Substitutions in a minibinder against a Bacteroides deaminase-reductase

The target is a bifunctional deaminase-reductase domain protein from Bacteroides.

Target sequence: MRKLTLYISISLDGYIAEINGGLEWLENFPNPKETDYGYQEFYEKVDTLIMGGKTYRHILDMCDKWPYPEKNTYIISHQPIESNKRGIHYLGENWLEEIKFIKDQKGQDIWLVGGGEIASEMLNAGLIDTMIITEFPVLLGNGIPLYNPPFKKSQWSILRGRYYINGVTQTEYGLKKE

Starting binder: MKKKEKKKERKKRRKRIKALFRRLFSALNRLWDKAENAGGKSRKKLRRMLFLVRPMLVNYLWAEERLE

A model of the two together, with the target as the first chain:
Amino acid sequence: MRKLTLYISISLDGYIAEINGGLEWLENFPNPKETDYGYQEFYEKVDTLIMGGKTYRHILDMCDKWPYPEKNTYIISHQPIESNKRGIHYLGENWLEEIKFIKDQKGQDIWLVGGGEIASEMLNAGLIDTMIITEFPVLLGNGIPLYNPPFKKSQWSILRGRYYINGVTQTEYGLKKE
Amino acid sequence: MKKKEKKKERKKRRKRIKALFRRLFSALNRLWDKAENAGGKSRKKLRRMLFLVRPMLVNYLWAEERLE
Repeated sequence: MRKLTLYISISLDGYIAEINGGLEWLENFPNPKETDYGYQEFYEKVDTLIMGGKTYRHILDMCDKWPYPEKNTYIISHQPIESNKRGIHYLGENWLEEIKFIKDQKGQDIWLVGGGEIASEMLNAGLIDTMIITEFPVLLGNGIPLYNPPFKKSQWSILRGRYYINGVTQTEYGLKKE
Repeated sequence: MKKKEKKKERKKRRKRIKALFRRLFSALNRLWDKAENAGGKSRKKLRRMLFLVRPMLVNYLWAEERLE
């Protein structure tokens, strides 16, 4: 069964961004070894992306070129979104069942690119198998939280952890099945 | 009162942040094209730079959804 993985960075106090959307705490964090915290290795294990319609539109608005050209991409939206690209597929009302079907197919890992709304629904459905969380040793004091309640309580095992010389830690969590 | 000024300041800061990331990704896309046409050590260096920056797009996208 293909693993569906959430991959994102957080502050020590659990925020993905400052309250105004600022990311200077990530951008300016000292990285003298120029590590990508394993991102390339992760990206190369993925052949499929899943994202919400808002996330898709923000990528189109932000990037002149599609940033993930080699990946099959599934867009979850209430309304059809015009697609002019190969490998981009549309998921409608039955997207939860369609993702279960995709997970049962042959393939590499699946990356949940975003956003928080569909992540909450996937947490509720037990569809996220793995979370790779890169934690920066910065207290933001306030910000935009990673998790968007409500969702069902769940337990997670540590599959692996890594400490970087600059103080960043990365933990891979696996969903505990009952 | 001062609430209006803070709200206006927040909007201006958000516009600046969005413009910064748009410029960053445009530059990275050009570097990516160069890396595909480059060889050896130049390709490796350019790809490394891309992989250092691309993960921040994820945080940006999640934040934009929440702020929308």

Nothing here was measured: all structures and effects on binding are computed predictions.

1. Problem: Binder W62 nestles among the target's L6, I8, G114–G116 and L146, while binder E65 meets target G115–E117. What do W62->T and E65->N do to the interaction? Solution: They loosen it greatly in the prediction. No reliable bound arrangement emerges, so contacts cannot tell us which substitution is responsible.

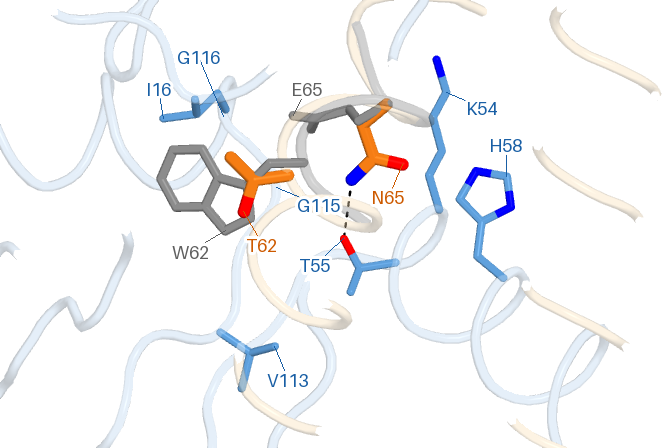
W62->T and E65->N near target V113, G115 and G116, with old side chains gray, new ones orange and target residues blue. Throughout, dashed lines are the polar contacts of just the one model drawn; only those that persist from model to model count as bonds in the text.

2. Problem: Binder L20 grazes target E27, and binder A63 grazes target I16, A17, G21 and I144. Do L20->R and A63->L help, hurt or neither? Solution: They hurt predicted binding. The arginine forms salt bridges with target E24 and E27, and the leucine meets target A17, G21 and L23. Contacts shift elsewhere, perhaps because the leucine crowds these loops.

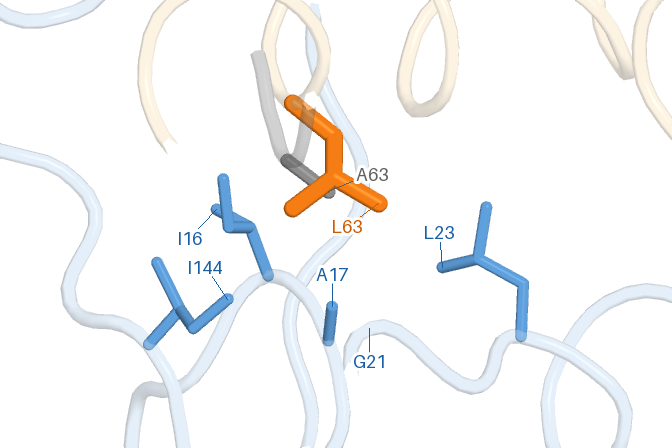
A63->L beside target A17, G21 and L23.

3. Problem: Binder F21 touches target L23 and M62, binder M56 touches target L26 and E27, and binder N59 hydrogen-bonds to the target backbone at S9 and I16. With F21->Y, M56->L and N59->Q, does binding go down? Solution: No, it is predicted to rise, and this becomes the baseline. The tyrosine hydrogen-bonds to target E27 and the L23 backbone, the leucine adds contact with L23, and the glutamine keeps both backbone bonds. Any of the three may contribute.

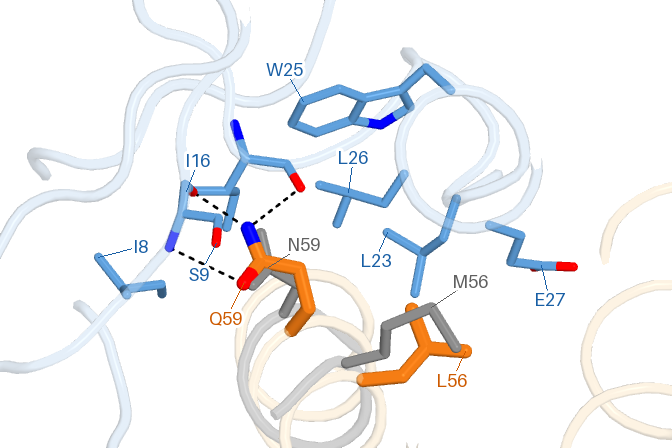
N59->Q and M56->L among target S9, I16, L23 and L26.

4. Problem: Binder K18 pairs with target D61, binder F25 rests on target M62, and binder L67 on target I144. What is your verdict on K18->V, F25->I and L67->F? Solution: A major hindrance to predicted binding. The valine loses contact, the isoleucine shifts to target C63, and the phenylalanine adds target N20. Losing a salt bridge and an aromatic contact may outweigh that gain.

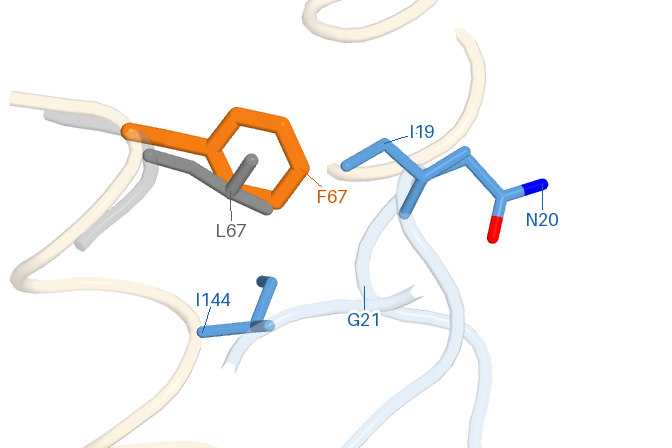
L67->F near target N20 and I144.

5. Problem: On the second helix, binder R47 forms a salt bridge with target E44, and binder Y60 lies against target M62. How does binding shift with R47->N and Y60->E? Solution: Predicted binding falls steeply, leaving no dependable model of the complex. Breaking a charge pair and putting a carboxylate beside methionine are both plausible causes.

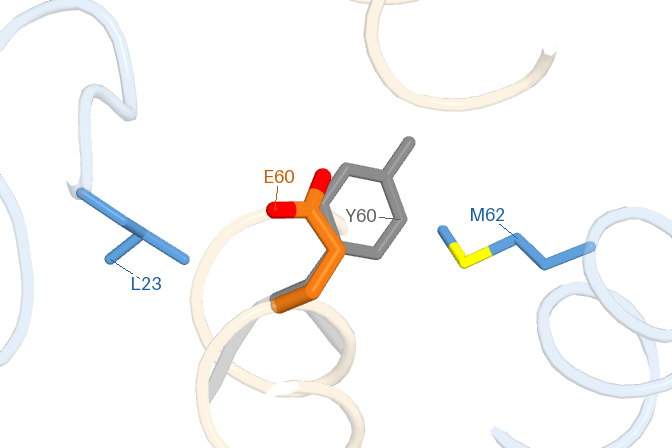
Y60->E near target L23 and M62.

6. Problem: Binder E64 touches target H58, and binder E65 bonds to the target backbone near the like-charged E117. What do E64->A and E65->S do to the interaction? Solution: They tighten it in the prediction, giving a new baseline. The alanine's backbone hydrogen-bonds to target H58, while the serine only brushes the surface. Relief of charge repulsion may explain the gain.

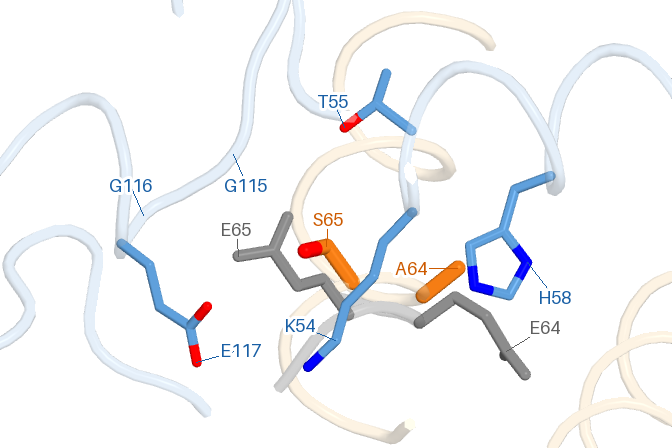
E64->A and E65->S near target H58 and E117.

7. Problem: Binder I17 touches target H58, binder L24 skims target L23 and E27, and binder F25 and Y60 both meet target M62, with Y60 also bonding to the H58 backbone. How would you rate I17->Q, L24->A, F25->Y and Y60->F? Solution: They hurt predicted binding badly. The glutamine and tyrosine make only glancing contact, the alanine makes none, and the phenylalanine keeps M62 but loses H58. Thinner packing along the first helix may be the cost.

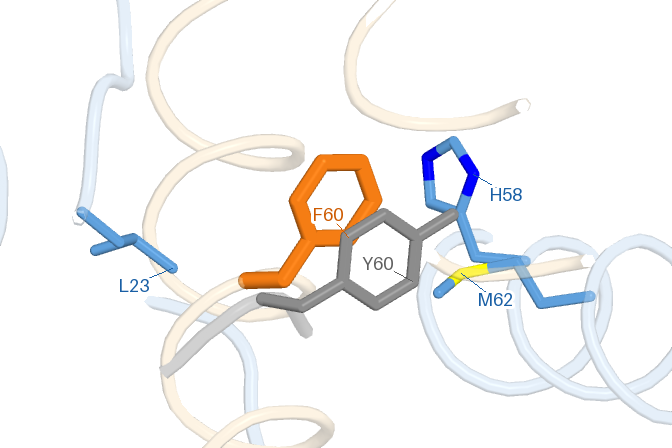
Y60->F beside target H58 and M62.

8. Problem: Binder R13 has no steady partner, binder F25 covers target M62 and C63, and binder L52 lies along target E34–D36. Does binding drop with R13->F, F25->W and L52->I? Solution: Yes, it is predicted to drop sharply. The phenylalanine reaches target N20, the tryptophan meets target C63 and P67, and the isoleucine keeps leucine's partners. Binder R14 loses its salt bridge to target D61, but binder K18 gains one, so the contacts leave the fall unexplained.

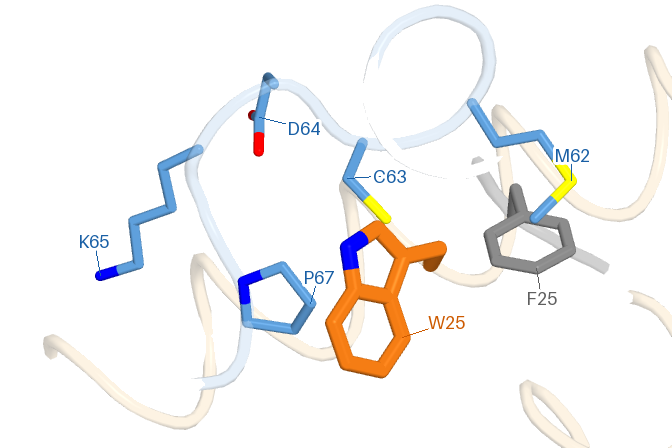
F25->W near target M62, C63 and P67.

9. Problem: Binder F25 touches target M62 and C63, and binder R54 meets target Y39 and the P67 backbone. Binder Y60 meets target H58 and M62, and binder L61 meets target T55, H58 and I59. Are F25->W, R54->M, Y60->F and L61->A a help, a hindrance or neither? Solution: A help to predicted binding, and all four enter the baseline. The methionine settles among target Y39, Y43, P67 and Y68, a ring-rich patch that likely favors a nonpolar chain. The tryptophan reaches target P67 and bonds to the K65 backbone, the phenylalanine meets target G21 and M62, and the alanine retains target T55 and I59. F25->W and Y60->F both appeared in losing trials, so their effects may depend on their companions.

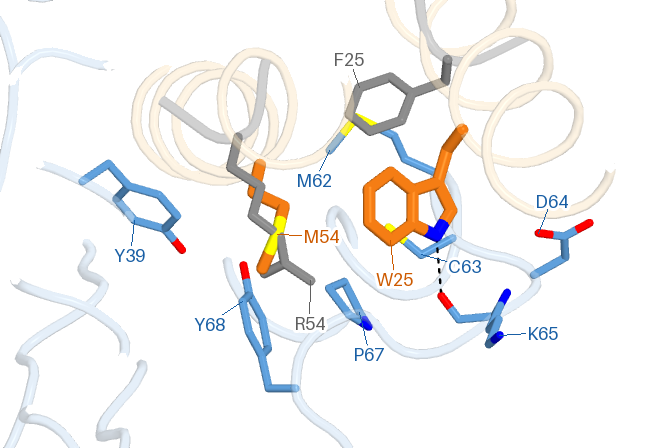
R54->M and F25->W around target Y39, K65, P67 and Y68.

10. Problem: Binder R13 now touches target N20 and pairs with target E24, while binder L52 touches target D36. How does binding shift with R13->F and L52->I? Solution: Predicted binding hardly moves, and the baseline stays. The phenylalanine meets target N20 and G22, and the isoleucine spans target E34–D36. Extra packing may offset the lost salt bridge.

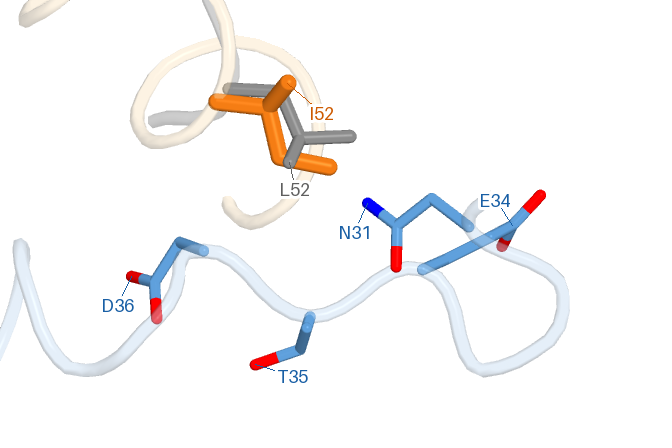
L52->I along target E34, T35 and D36.

11. Problem: Binder A61 sits against target T55 and I59, binder A63 skims target I16, A17 and I144, and binder L67 touches I144. What do A61->W, A63->W and L67->T do to the interaction? Solution: The model has it loosening greatly. W61 spreads to target M62, C63 and Y68, W63 reaches target I19–G21, and the threonine loses contact. Despite their many contacts, the rings probably crowd tight spaces; binder R10 and R13 lose interactions nearby.

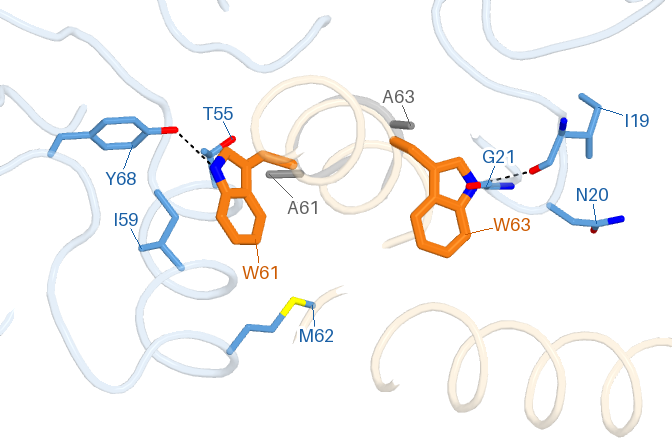
A61->W and A63->W among target N20, G21, I59 and Y68.

12. Problem: Binder R13 and R48 pair with target E24 and E34, respectively. Binder R22 bonds to the target's D61 backbone, and binder L52 touches target D36. Do R13->F, R22->A, R48->E and L52->A help, hurt or neither? Solution: They hurt predicted binding severely. The phenylalanine moves to target H58, A22 and E48 lose contact, and A52 scarcely reaches D36. Removing three arginines and adding an acid probably suits this acidic surface poorly.

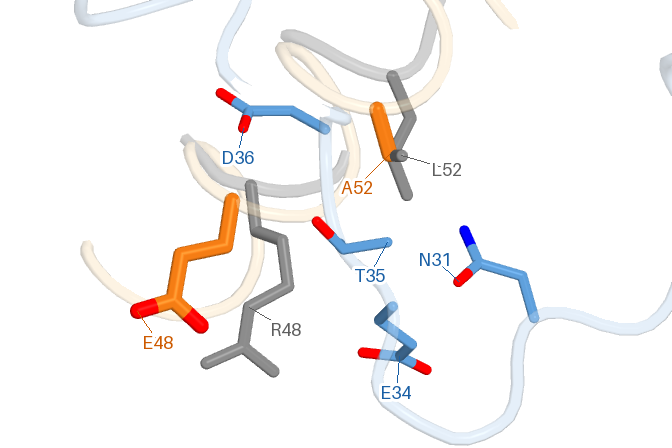
L52->A and R48->E near target E34 and D36.

13. Problem: Binder R13 meets target N20 and E24, and binder W62 fills the pocket lined by target L6, I8, I16, V113–G116, A119 and L146. Does binding go down with R13->F and W62->Q? Solution: No, it is predicted to hold steady, and the baseline remains. The phenylalanine meets target N20 and G22. The glutamine gives up most pocket contacts but hydrogen-bonds to the target's V113 backbone, which may compensate. Lost bulk alone therefore seems insufficient to explain trial 1.

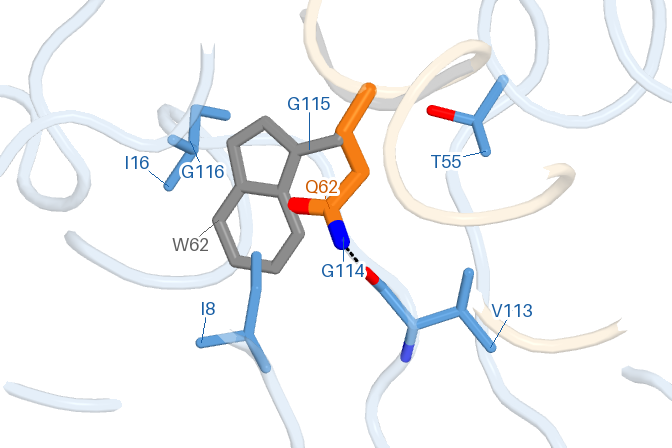
W62->Q near target V113 and G114.

14. Problem: Binder V58 touches target W111 and V113, binder W62 occupies the pocket, and binder A64 touches target H58. What is your verdict on V58->A, W62->F and A64->S? Solution: Neither help nor hindrance is predicted, so nothing is carried forward. The alanine keeps target W111, the phenylalanine retains much of the pocket, and the serine keeps H58. Smaller side chains at 58 and 62 apparently preserve enough packing.

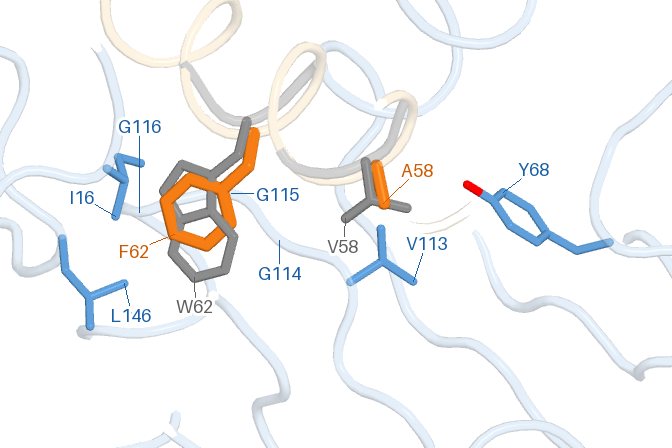
W62->F and V58->A near target I16, Y68, V113 and L146.

15. Problem: Binder L20 has no lasting contact, and binder L57 rests on target M62 and C63. How does binding shift with L20->R and L57->I? Solution: Predicted binding stays about level, as does our choice of baseline. The arginine pairs with target E27, and the isoleucine keeps both partners. This makes A63->L the likelier culprit in trial 2, although the baseline has changed since.

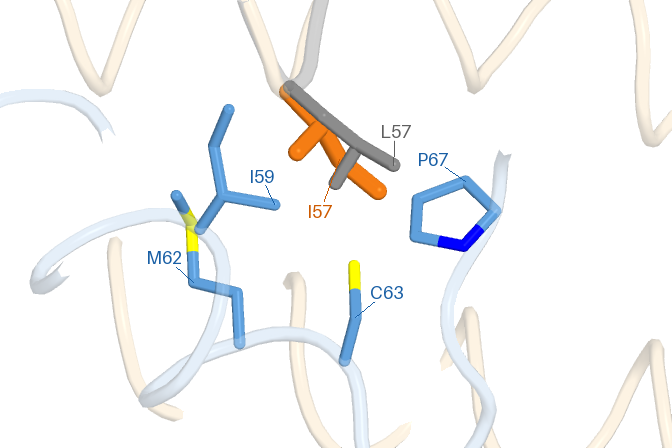
L57->I beside target M62 and C63.

16. Problem: Binder S26 hydrogen-bonds to target D64, while binder K44 makes no steady contact. What do S26->K and K44->A do to the interaction? Solution: Nothing notable in the prediction; the baseline is kept. The lysine touches D64 without forming a salt bridge, and the alanine stays clear. The serine's hydrogen bond seems dispensable.

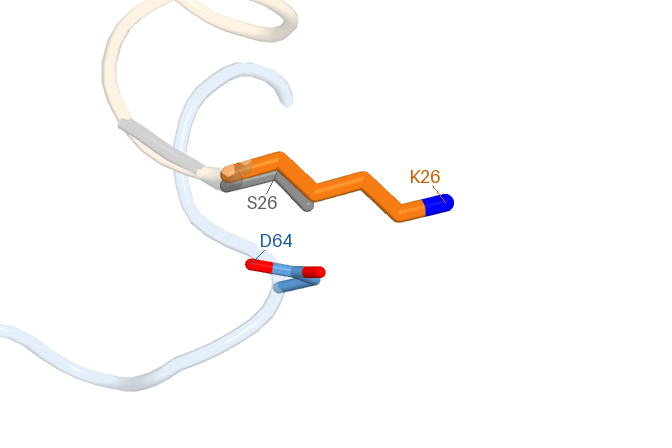
S26->K beside target D64.

17. Problem: Binder V58 touches target W111 and V113, and binder W62 fills the pocket. Binder R66 meets target I144, P145 and N148, and binder E68 meets target K54, R57 and H58. How would you rate V58->W, W62->T, R66->A and E68->H? Solution: They hurt predicted binding heavily. The tryptophan reaches target L49, M51, I59 and Y68, the threonine keeps only a bond to the V113 backbone, the alanine keeps only I144, and the histidine loses contact. Crowding at 58 and lost polar bonds at the binder's end may both contribute.

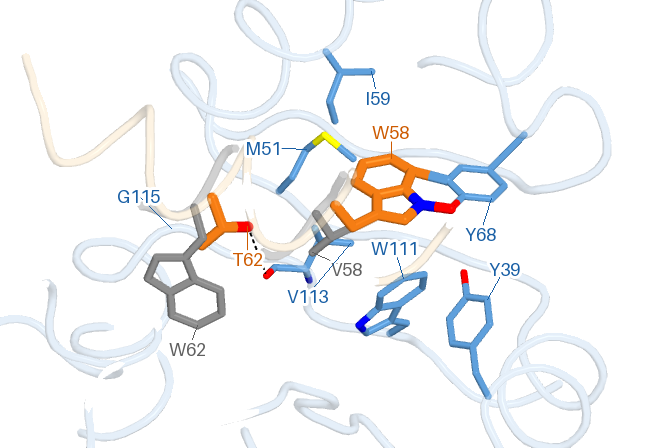
W62->T and V58->W among target M51, Y68, W111 and V113.

The best design is the baseline from trial 9, which also carries the substitutions of trials 3 and 6. It is predicted to bind far better than the start, with a confidently modelled interface.

Final binder: MKKKEKKKERKKRRKRIKALYRRLWSALNRLWDKAENAGGKSRKKLRRMLFLVMPLLVQFAWAASRLE

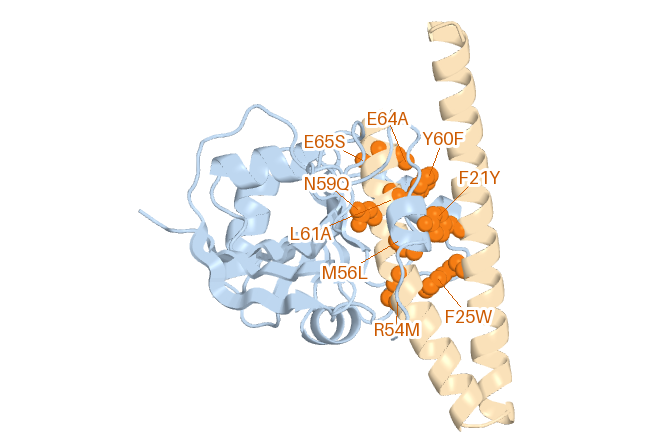
The final complex, with the target pale blue, the binder pale orange and side chains changed from the start as orange spheres.

The predictions favor an interface centered on the binder's second helix, though grouped substitutions leave individual credit uncertain. They favor nonpolar M54 among the target's tyrosines, Q59 bonding to the target's S9 and I16 backbone, aromatic F60 against target M62, and small residues at binder 61, 63, 64 and 65. Binder 62 accepts tryptophan, phenylalanine or glutamine in the pocket. On the first helix, aromatic Y21 and W25 cover the target's M62–P67 stretch.

Around the edge, the predictions favor keeping binder K18, R22 and R48 facing the target's acidic patches, R47 by target E44, R66 by target N148, and E68 by target R57. They argue against an acid near target E117. Bulky residues at binder 58 or 63, tryptophan at 61, glutamate at 60 and threonine at 62 appear only in designs predicted to bind worse, and are best avoided.